# A nanobody against ribosomal protein mL53

A phenylalanine set in a loop, directly after a proline, is the most distinctive residue of the site examined here. Around it, helices and a strand mix aliphatic side chains with charged ones. The target is mL53, a protein of the large subunit of the mammalian mitochondrial ribosome, and the binder is a nanobody.

Target sequence: MAAALARLGLLSVKQIRVQFCPFEKHVESTRTFLQAVSSEKVRSTNLNCSVIADVRHDGSEPCVDVLFGDGHRLLMRGAHLTAQEMLSAFASHIQARSSESEDKPDAGTGTKRR

Starting nanobody: QVQLQESGGGLVQPGGSLRLSCAASGSISSLLAMGWYRQPPGKQREWVATIDTYGRIQYADSVKGRFAISRDNAKNTVYLQMNDLKPEDTAVYYCNAADIYGDSWGQGTQVTVSS

The predicted pose of the binder on its target:
Amino acid sequence: MAAALARLGLLSVKQIRVQFCPFEKHVESTRTFLQAVSSEKVRSTNLNCSVIADVRHDGSEPCVDVLFGDGHRLLMRGAHLTAQEMLSAFASHIQARSSESEDKPDAGTGTKRR
Amino acid sequence: QVQLQESGGGLVQPGGSLRLSCAASGSISSLLAMGWYRQPPGKQREWVATIDTYGRIQYADSVKGRFAISRDNAKNTVYLQMNDLKPEDTAVYYCNAADIYGDSWGQGTQVTVSS
């Protein structure tokens, strides 16, 4: 859900590459993920995060490849995941990078959780 | 909502050439890629060539070396230069566009390669 991502913010995210073959089956969840991360509210949380739509025609499976600022990568294969599952996994990885240094509870809005 | 208008189809002899054009209009700001598919008589629609918003070009193996896709970004138009045409290239050629919300098709233009 784009609103949840906008509250978390993308400050820890360097690049999101969304890959799919148009006109193939099982790409709707990946296209929906692209829509969510391309929304104005989400993109405004980090103007330095690049969102790249990598359109293929080689029959490759849809996937989302996220590069975080700390060098970690999250690869999600969209053929068997719903958009909700991918957005939730993405949100969890953002929260993990918010540094749980001071607390476990929700001290703020949209960042530093889990 | 992207509207696509193809042109340039026709009848040509084997070994001949044609150039197809496809102009995109409407809500083009979310456009990711444009390209061409074709439907031979009695067969399923098959991918031919694509050019994306970053300028990367991809071709089906059956047309590599004979077809060339290009794009005029100022006109939002893609072209398909088809050289060394063969009878198996006979098909209705469809322009297509992929954007972040879905896919669009043109009406199609007939290409016939006949001796």

All structures and effects on binding are computed, and none has been checked by experiment. Residues are numbered sequentially along each chain, without an antibody numbering scheme. Each candidate is made from the best design so far, called the reference, and compared with it.

## 1. Binder positions 33 and 101

The first candidate has proline in place of Ala33 in CDR1 and phenylalanine in place of Tyr101 in CDR3. The starting nanobody has no reliable placement on the target, so neither original residue has an assignable partner. The candidate comes out behind in the prediction. Its placement is also uncertain, so contacts cannot explain the result.

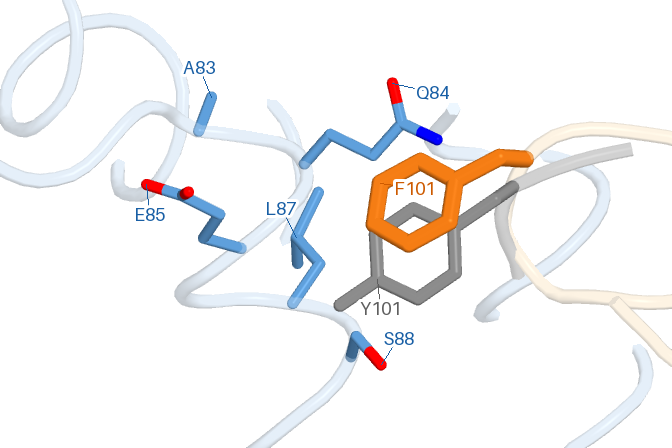
Phenylalanine (orange) in place of Tyr101 (gray), with the old binder laid onto the new pose and target Gln84, Glu85 and Leu87 in blue. The close-ups each come from a single predicted structure, whose polar contacts are dashed; the text follows the consensus of the predictions, so the two can differ.

## 2. Binder positions 58 and 101

Arginine in place of Gln58 adds a charge to CDR2, while asparagine in place of Tyr101 removes a ring from CDR3. This pair underperforms in silico. No dependable complex emerges to suggest why, and the starting design remains the reference.

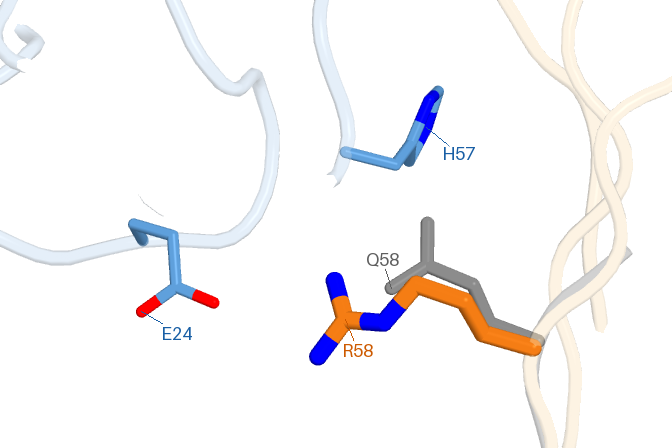
Arginine in place of Gln58, with target Glu24 and His57 and the old binder laid onto the new pose.

## 3. Binder positions 50 and 100

Leucine in place of Thr50 makes CDR2 more hydrophobic, and aspartate in place of Ile100 makes CDR3 more acidic. By the score, the result is inferior. With the binding geometry still unresolved, the cause stays open, and neither mutation is kept.

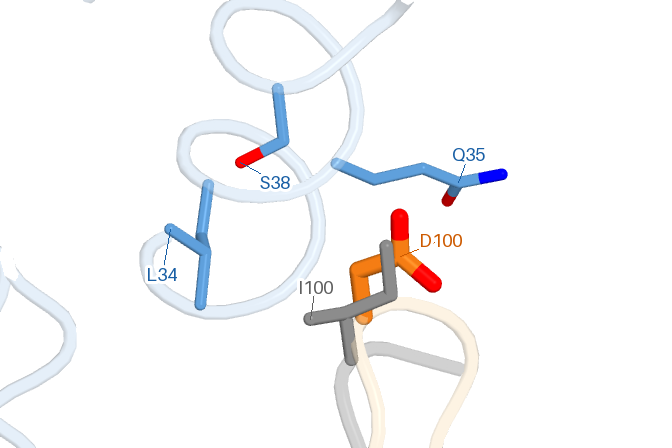
Aspartate in place of Ile100, with target Leu34, Gln35 and Ser38.

## 4. Binder positions 30 and 102

CDR1 receives glycine in place of Ser30, and CDR3 serine in place of Gly102, neither position having a defined contact beforehand. The candidate comes out ahead in the prediction and becomes the reference.

The nanobody now takes a credible position, with a backbone hydrogen bond linking its Ser102 to Arg31 on a target helix. Gly30 has no consistent partner. Losing a flexible glycine may steady CDR3, although added freedom in CDR1 could also contribute.

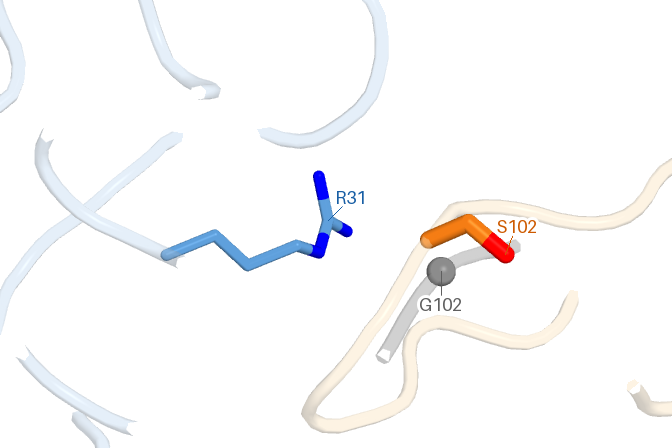
Serine in place of Gly102, with target Arg31.

## 5. Binder positions 99 and 101

Both mutations lie in CDR3: tyrosine in place of Asp99, which has a backbone hydrogen bond to target Arg31, and phenylalanine in place of Tyr101, which rests against target Gln35. Together they are predicted to diminish binding sharply. The complex loses its definition, perhaps because the loop depends on the carboxylate, the hydroxyl or both for its shape.

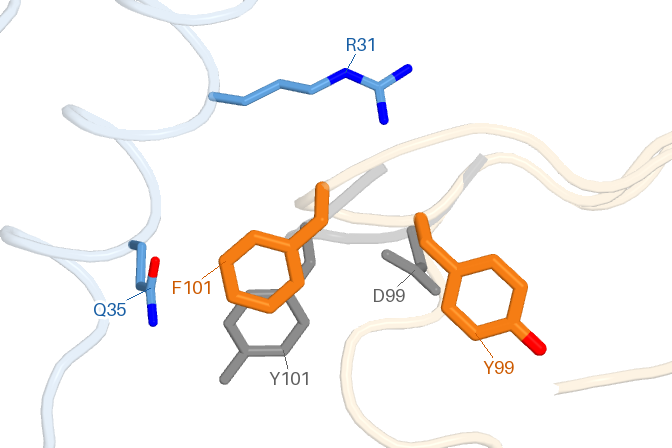
Phenylalanine in place of Tyr101 and tyrosine in place of Asp99, with target Arg31 and Gln35.

## 6. Binder positions 32, 54 and 99

This candidate carries phenylalanine in place of Leu32, threonine in place of Tyr54 and glutamate in place of Asp99. In the reference, Leu32 of CDR1 lies against target Phe20 and Ala53. Tyr54 of CDR2 covers target Ile52 and hydrogen-bonds to the backbone of target Ala53, while Asp99 has its backbone bond to target Arg31.

The combination is predicted to be very harmful, and no reliable placement survives. A ring may fit poorly in leucine's space, or the longer acid may disturb CDR3.

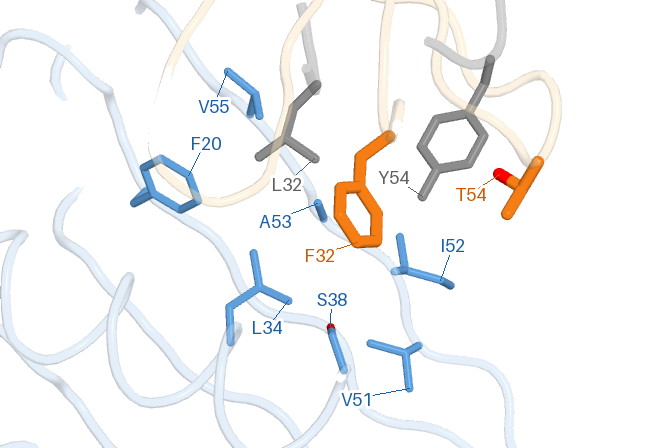
Phenylalanine in place of Leu32 and threonine in place of Tyr54, with target Phe20, Ile52 and Ala53.

## 7. Binder positions 54 and 102

Threonine in place of Tyr54 returns, now with valine in place of Ser102. The original residues engage the target's Ile52–Ala53 strand segment and Arg31, respectively. The pair is predicted to be harmless but brings no clear gain, so the reference stands.

Thr54 finds no lasting contact, and Val102 only grazes target Arg31. The tyrosine's interactions thus appear dispensable, which points toward position 32 or 99 as the difficulty in candidate 6.

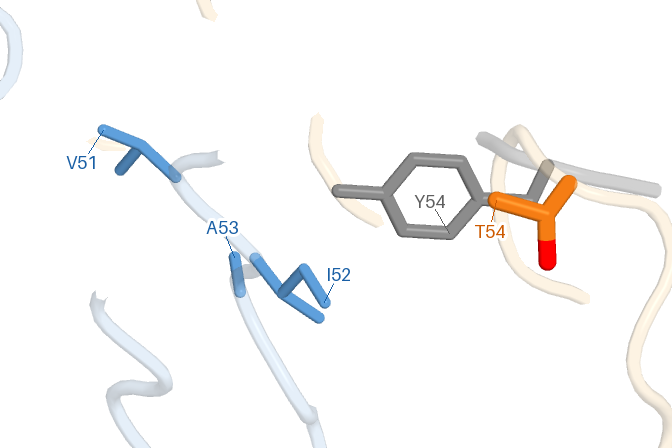
Threonine in place of Tyr54, with target Val51, Ile52 and Ala53.

## 8. Binder positions 32 and 101

Aspartate in place of Leu32 alters the contact with target Phe20 and Ala53, and phenylalanine in place of Tyr101 alters that with target Gln35. The candidate falls far behind in the prediction and cannot be placed with confidence. Burying a carboxylate against nonpolar groups costs hydration energy, a plausible cause, though the missing tyrosine hydroxyl may share responsibility.

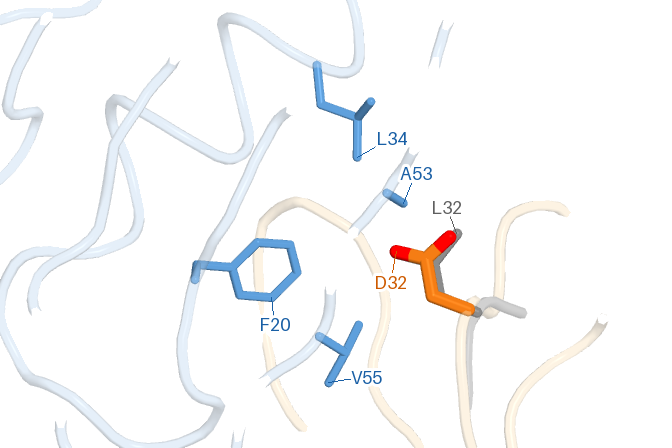
Aspartate in place of Leu32, laid onto the reference pose, with target Phe20, Leu34, Ala53 and Val55.

## 9. Binder positions 98 and 102

CDR3 takes tryptophan in place of Ala98, whose methyl group meets target Pro22, and proline in place of Ser102, which has the backbone bond to target Arg31. The candidate outperforms the reference in silico, and both mutations are carried forward.

Trp98 spreads across target Phe20, Pro22, Arg31 and Val55, whereas Pro102 has no regular partner. The nanobody shifts: its Ser29 reaches target Glu40, its Asp99 meets target Leu34, and its Ile100 gains a backbone hydrogen bond to target Arg31. In exchange, binder Leu32 leaves target Phe20, and binder Thr50 gives up its hydrogen bond and packing with target His57. The indole probably covers nonpolar surface beyond alanine's reach, while proline may stiffen the loop.

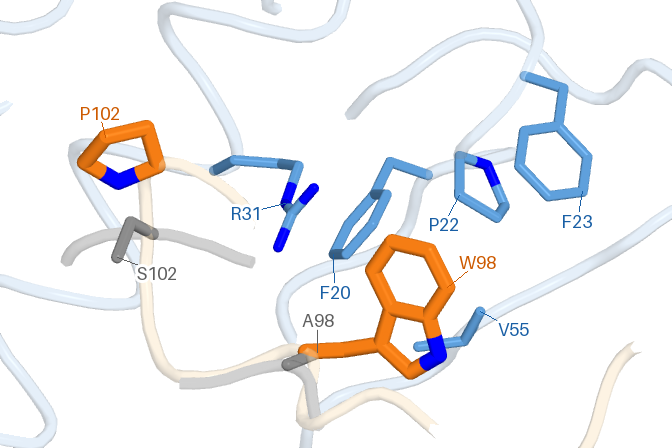
Tryptophan in place of Ala98 and proline in place of Ser102, with target Phe20, Pro22, Arg31 and Val55 and the old binder laid onto the new pose.

## 10. Binder positions 29 and 103

Arginine in place of Ser29 changes the CDR1 neighbor of target Glu40. Alanine in place of Asp103 changes a CDR3 residue that forms a salt bridge with target Arg31. The candidate is markedly inferior by the score, and its orientation becomes uncertain. Loss of the salt bridge is a likely cause, and any attraction between the new arginine and target Glu40 seems insufficient to compensate.

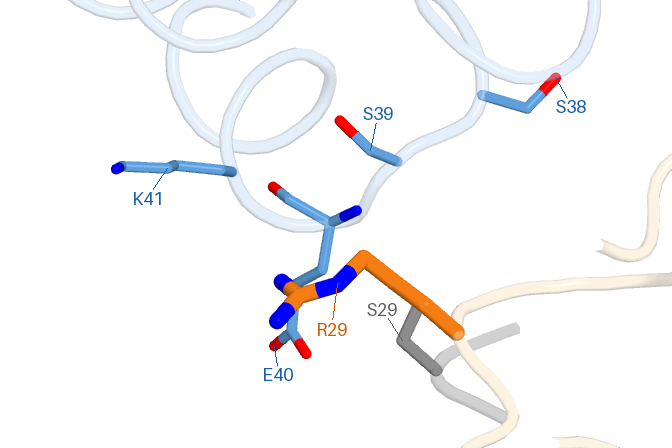
Arginine in place of Ser29, laid onto the reference pose, with target Ser38, Ser39, Glu40 and Lys41.

## 11. Binder positions 50 and 96

Serine in place of Thr50 accompanies leucine in place of Asn96 in CDR3. The original residues merely brush target His57 and Arg31, respectively. In silico, this candidate underperforms badly, with no trustworthy complex. Such light contacts do not explain so large a loss; one or both residues may instead support the nanobody's own loops.

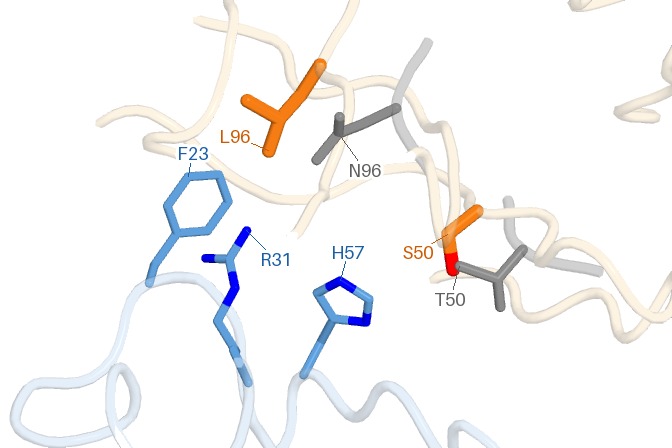
Serine in place of Thr50 and leucine in place of Asn96, with target Phe23, Arg31 and His57.

## 12. Binder positions 98 and 99

Here CDR3 has arginine in place of Trp98, which spans target Phe20, Pro22, Arg31 and Val55, and phenylalanine in place of Asp99, which touches target Leu34. The mutations are predicted to diminish binding greatly, and the model no longer settles on an arrangement. A cation probably suits neither the nonpolar patch nor target Arg31 beside it, and losing Asp99 may add to the cost.

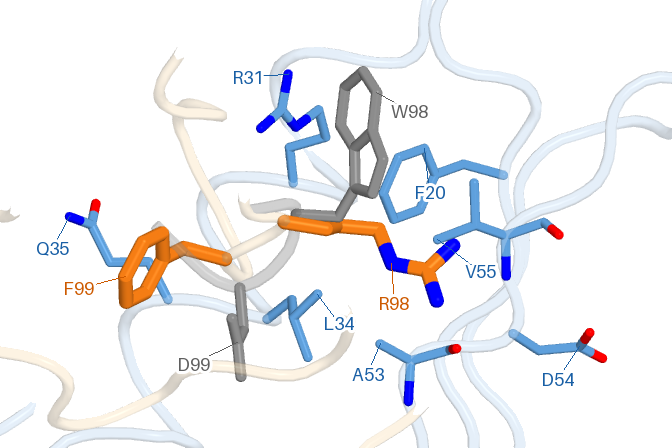
Arginine in place of Trp98 and phenylalanine in place of Asp99, laid onto the reference pose, with target Phe20, Arg31, Leu34 and Val55.

## 13. Binder positions 29, 50 and 103

The mutations are arginine in place of Ser29, glutamine in place of Thr50 and glutamine in place of Asp103. On the target side, they affect the contact with Glu40, the faint touch on His57 and the salt bridge with Arg31. The prediction puts the candidate far behind, without a dependable placement. Glutamine can hydrogen-bond but lacks aspartate's charge, so the result fits a need for an acid at 103 without isolating it.

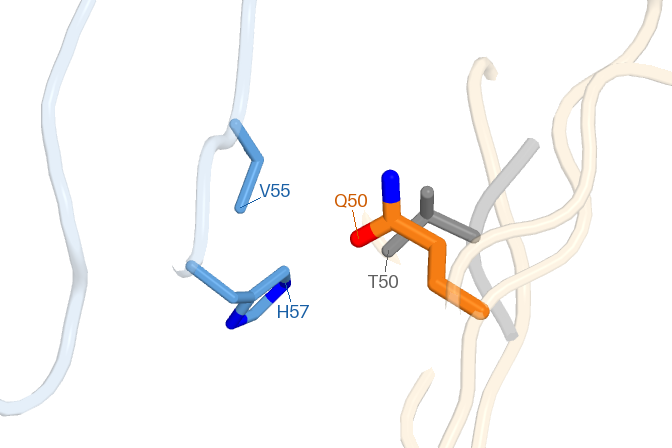
Glutamine in place of Thr50, with target Val55 and His57.

## 14. Binder positions 99 and 103

Glycine in place of Asp99 and tyrosine in place of Asp103 exchange the CDR3 acids that meet target Leu34 and Arg31. This pair is predicted to be severely harmful. New contacts cannot be assigned reliably, but the loop presumably loses its charge complementarity with target Arg31 and may also become more mobile.

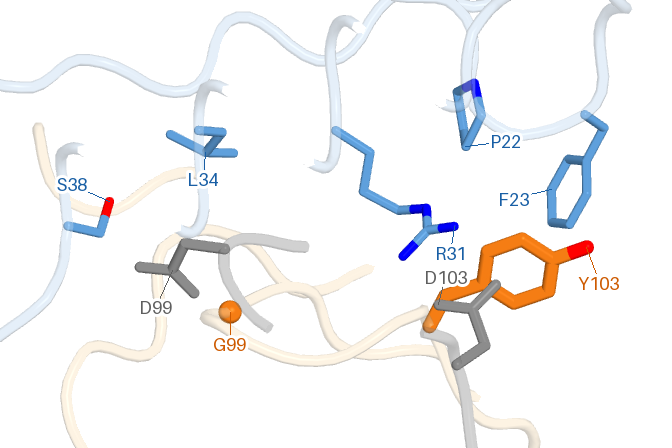
Tyrosine in place of Asp103 and glycine in place of Asp99, with target Phe23, Arg31 and Leu34.

## 15. Binder positions 29, 98 and 100

This candidate has phenylalanine in place of Ser29, tyrosine in place of Trp98 and phenylalanine in place of Ile100. In the reference, the serine touches target Glu40, the tryptophan covers the patch around target Pro22, and the isoleucine has a backbone bond to target Arg31. The set is predicted to boost binding greatly and becomes the reference.

Phe29 lies against target Glu40, Arg43 and Leu47, and neighboring Gly30 gains a backbone hydrogen bond to target Arg43. Tyr98 retains only target Pro22 and Val55, while Phe100 preserves the backbone bond. Binder Tyr37 loses contact with target His57, as does binder Asp99 with target Leu34. The broader CDR1 contact is the most visible explanation, since a ring can cover both leucine and the aliphatic stems of charged residues, but no mutation is tested alone.

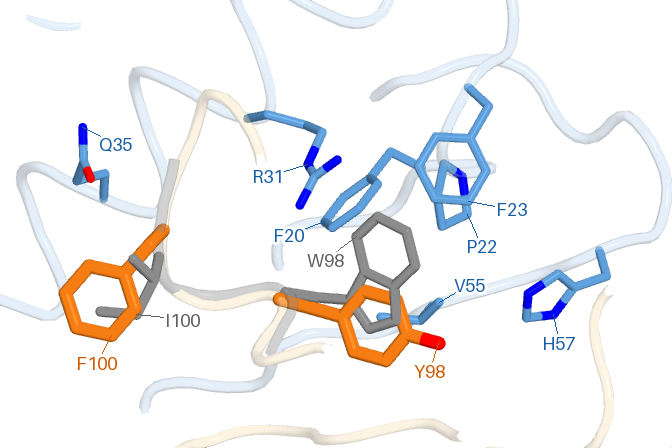
Tyrosine in place of Trp98 and phenylalanine in place of Ile100, with target Pro22, Arg31, Gln35 and Val55.

## 16. Binder positions 30 and 50

Leucine in place of Gly30 adds a side chain where the backbone bonds to target Arg43. Alanine in place of Thr50 shortens a residue that now rests on target Val55. By the score, the candidate is far inferior.

Leu30 keeps the hydrogen bond, but Ala50 only skims target His57, and binder Leu32 parts from target Ser38. Lost packing at position 50, a CDR1 loop disturbed by added bulk, or both could be responsible.

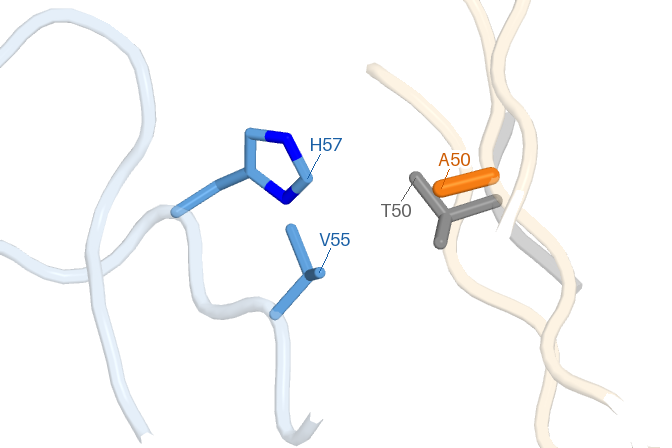
Alanine in place of Thr50, with target Val55 and His57.

## The resulting design

Candidate 15 is the best overall and comes out far ahead of the start in the prediction, with a confidently modeled interface. It differs from the start by Phe29, Gly30, Tyr98, Phe100 and Pro102.

Final nanobody: QVQLQESGGGLVQPGGSLRLSCAASGSIFGLLAMGWYRQPPGKQREWVATIDTYGRIQYADSVKGRFAISRDNAKNTVYLQMNDLKPEDTAVYYCNAYDFYPDSWGQGTQVTVSS

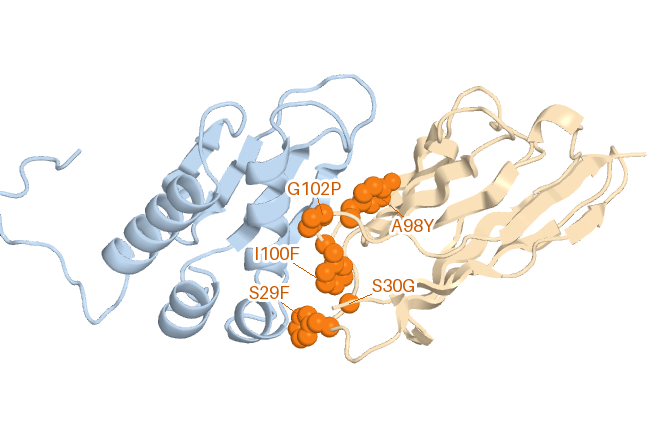
The final complex, with the target pale blue, the binder pale orange and side chains that differ from the start as orange spheres.

## What mL53 asks of a binder

The predictions favor a CDR3 arranged around target Arg31, with an acid at 103 for the salt bridge and a backbone hydrogen bond from a hydrophobic residue at 100. Binder Tyr101 adds packing against target Glu28 and Arg31 and a backbone bond to target Gln35. An aromatic residue at 98 suits target Pro22 and Val55, while position 102 accepts serine, valine or proline.

In CDR1, the favored pattern is phenylalanine at 29 against target Glu40, Arg43 and Leu47, glycine at 30, and leucine at 32 against target Ser38 and Val51. In CDR2, threonine at 50 meets target Val55, whereas the ring at 54 appears optional. Other modeled contacts go untested: framework Tyr37 and Trp105 meet the target's loop phenylalanine, Phe23, and framework Trp47 engages target His57. Binder Arg56 pairs with target Asp54, though close to the like charge of the target's own Arg56.

The predictions disfavor aspartate at 32 or 100, phenylalanine at 32, arginine at 29 or 98, leucine at 30, and every tested replacement of binder Thr50, Asn96, Asp99, Tyr101 or Asp103. Because these mutations all come in combinations, each is a reason for caution and none is an isolated effect.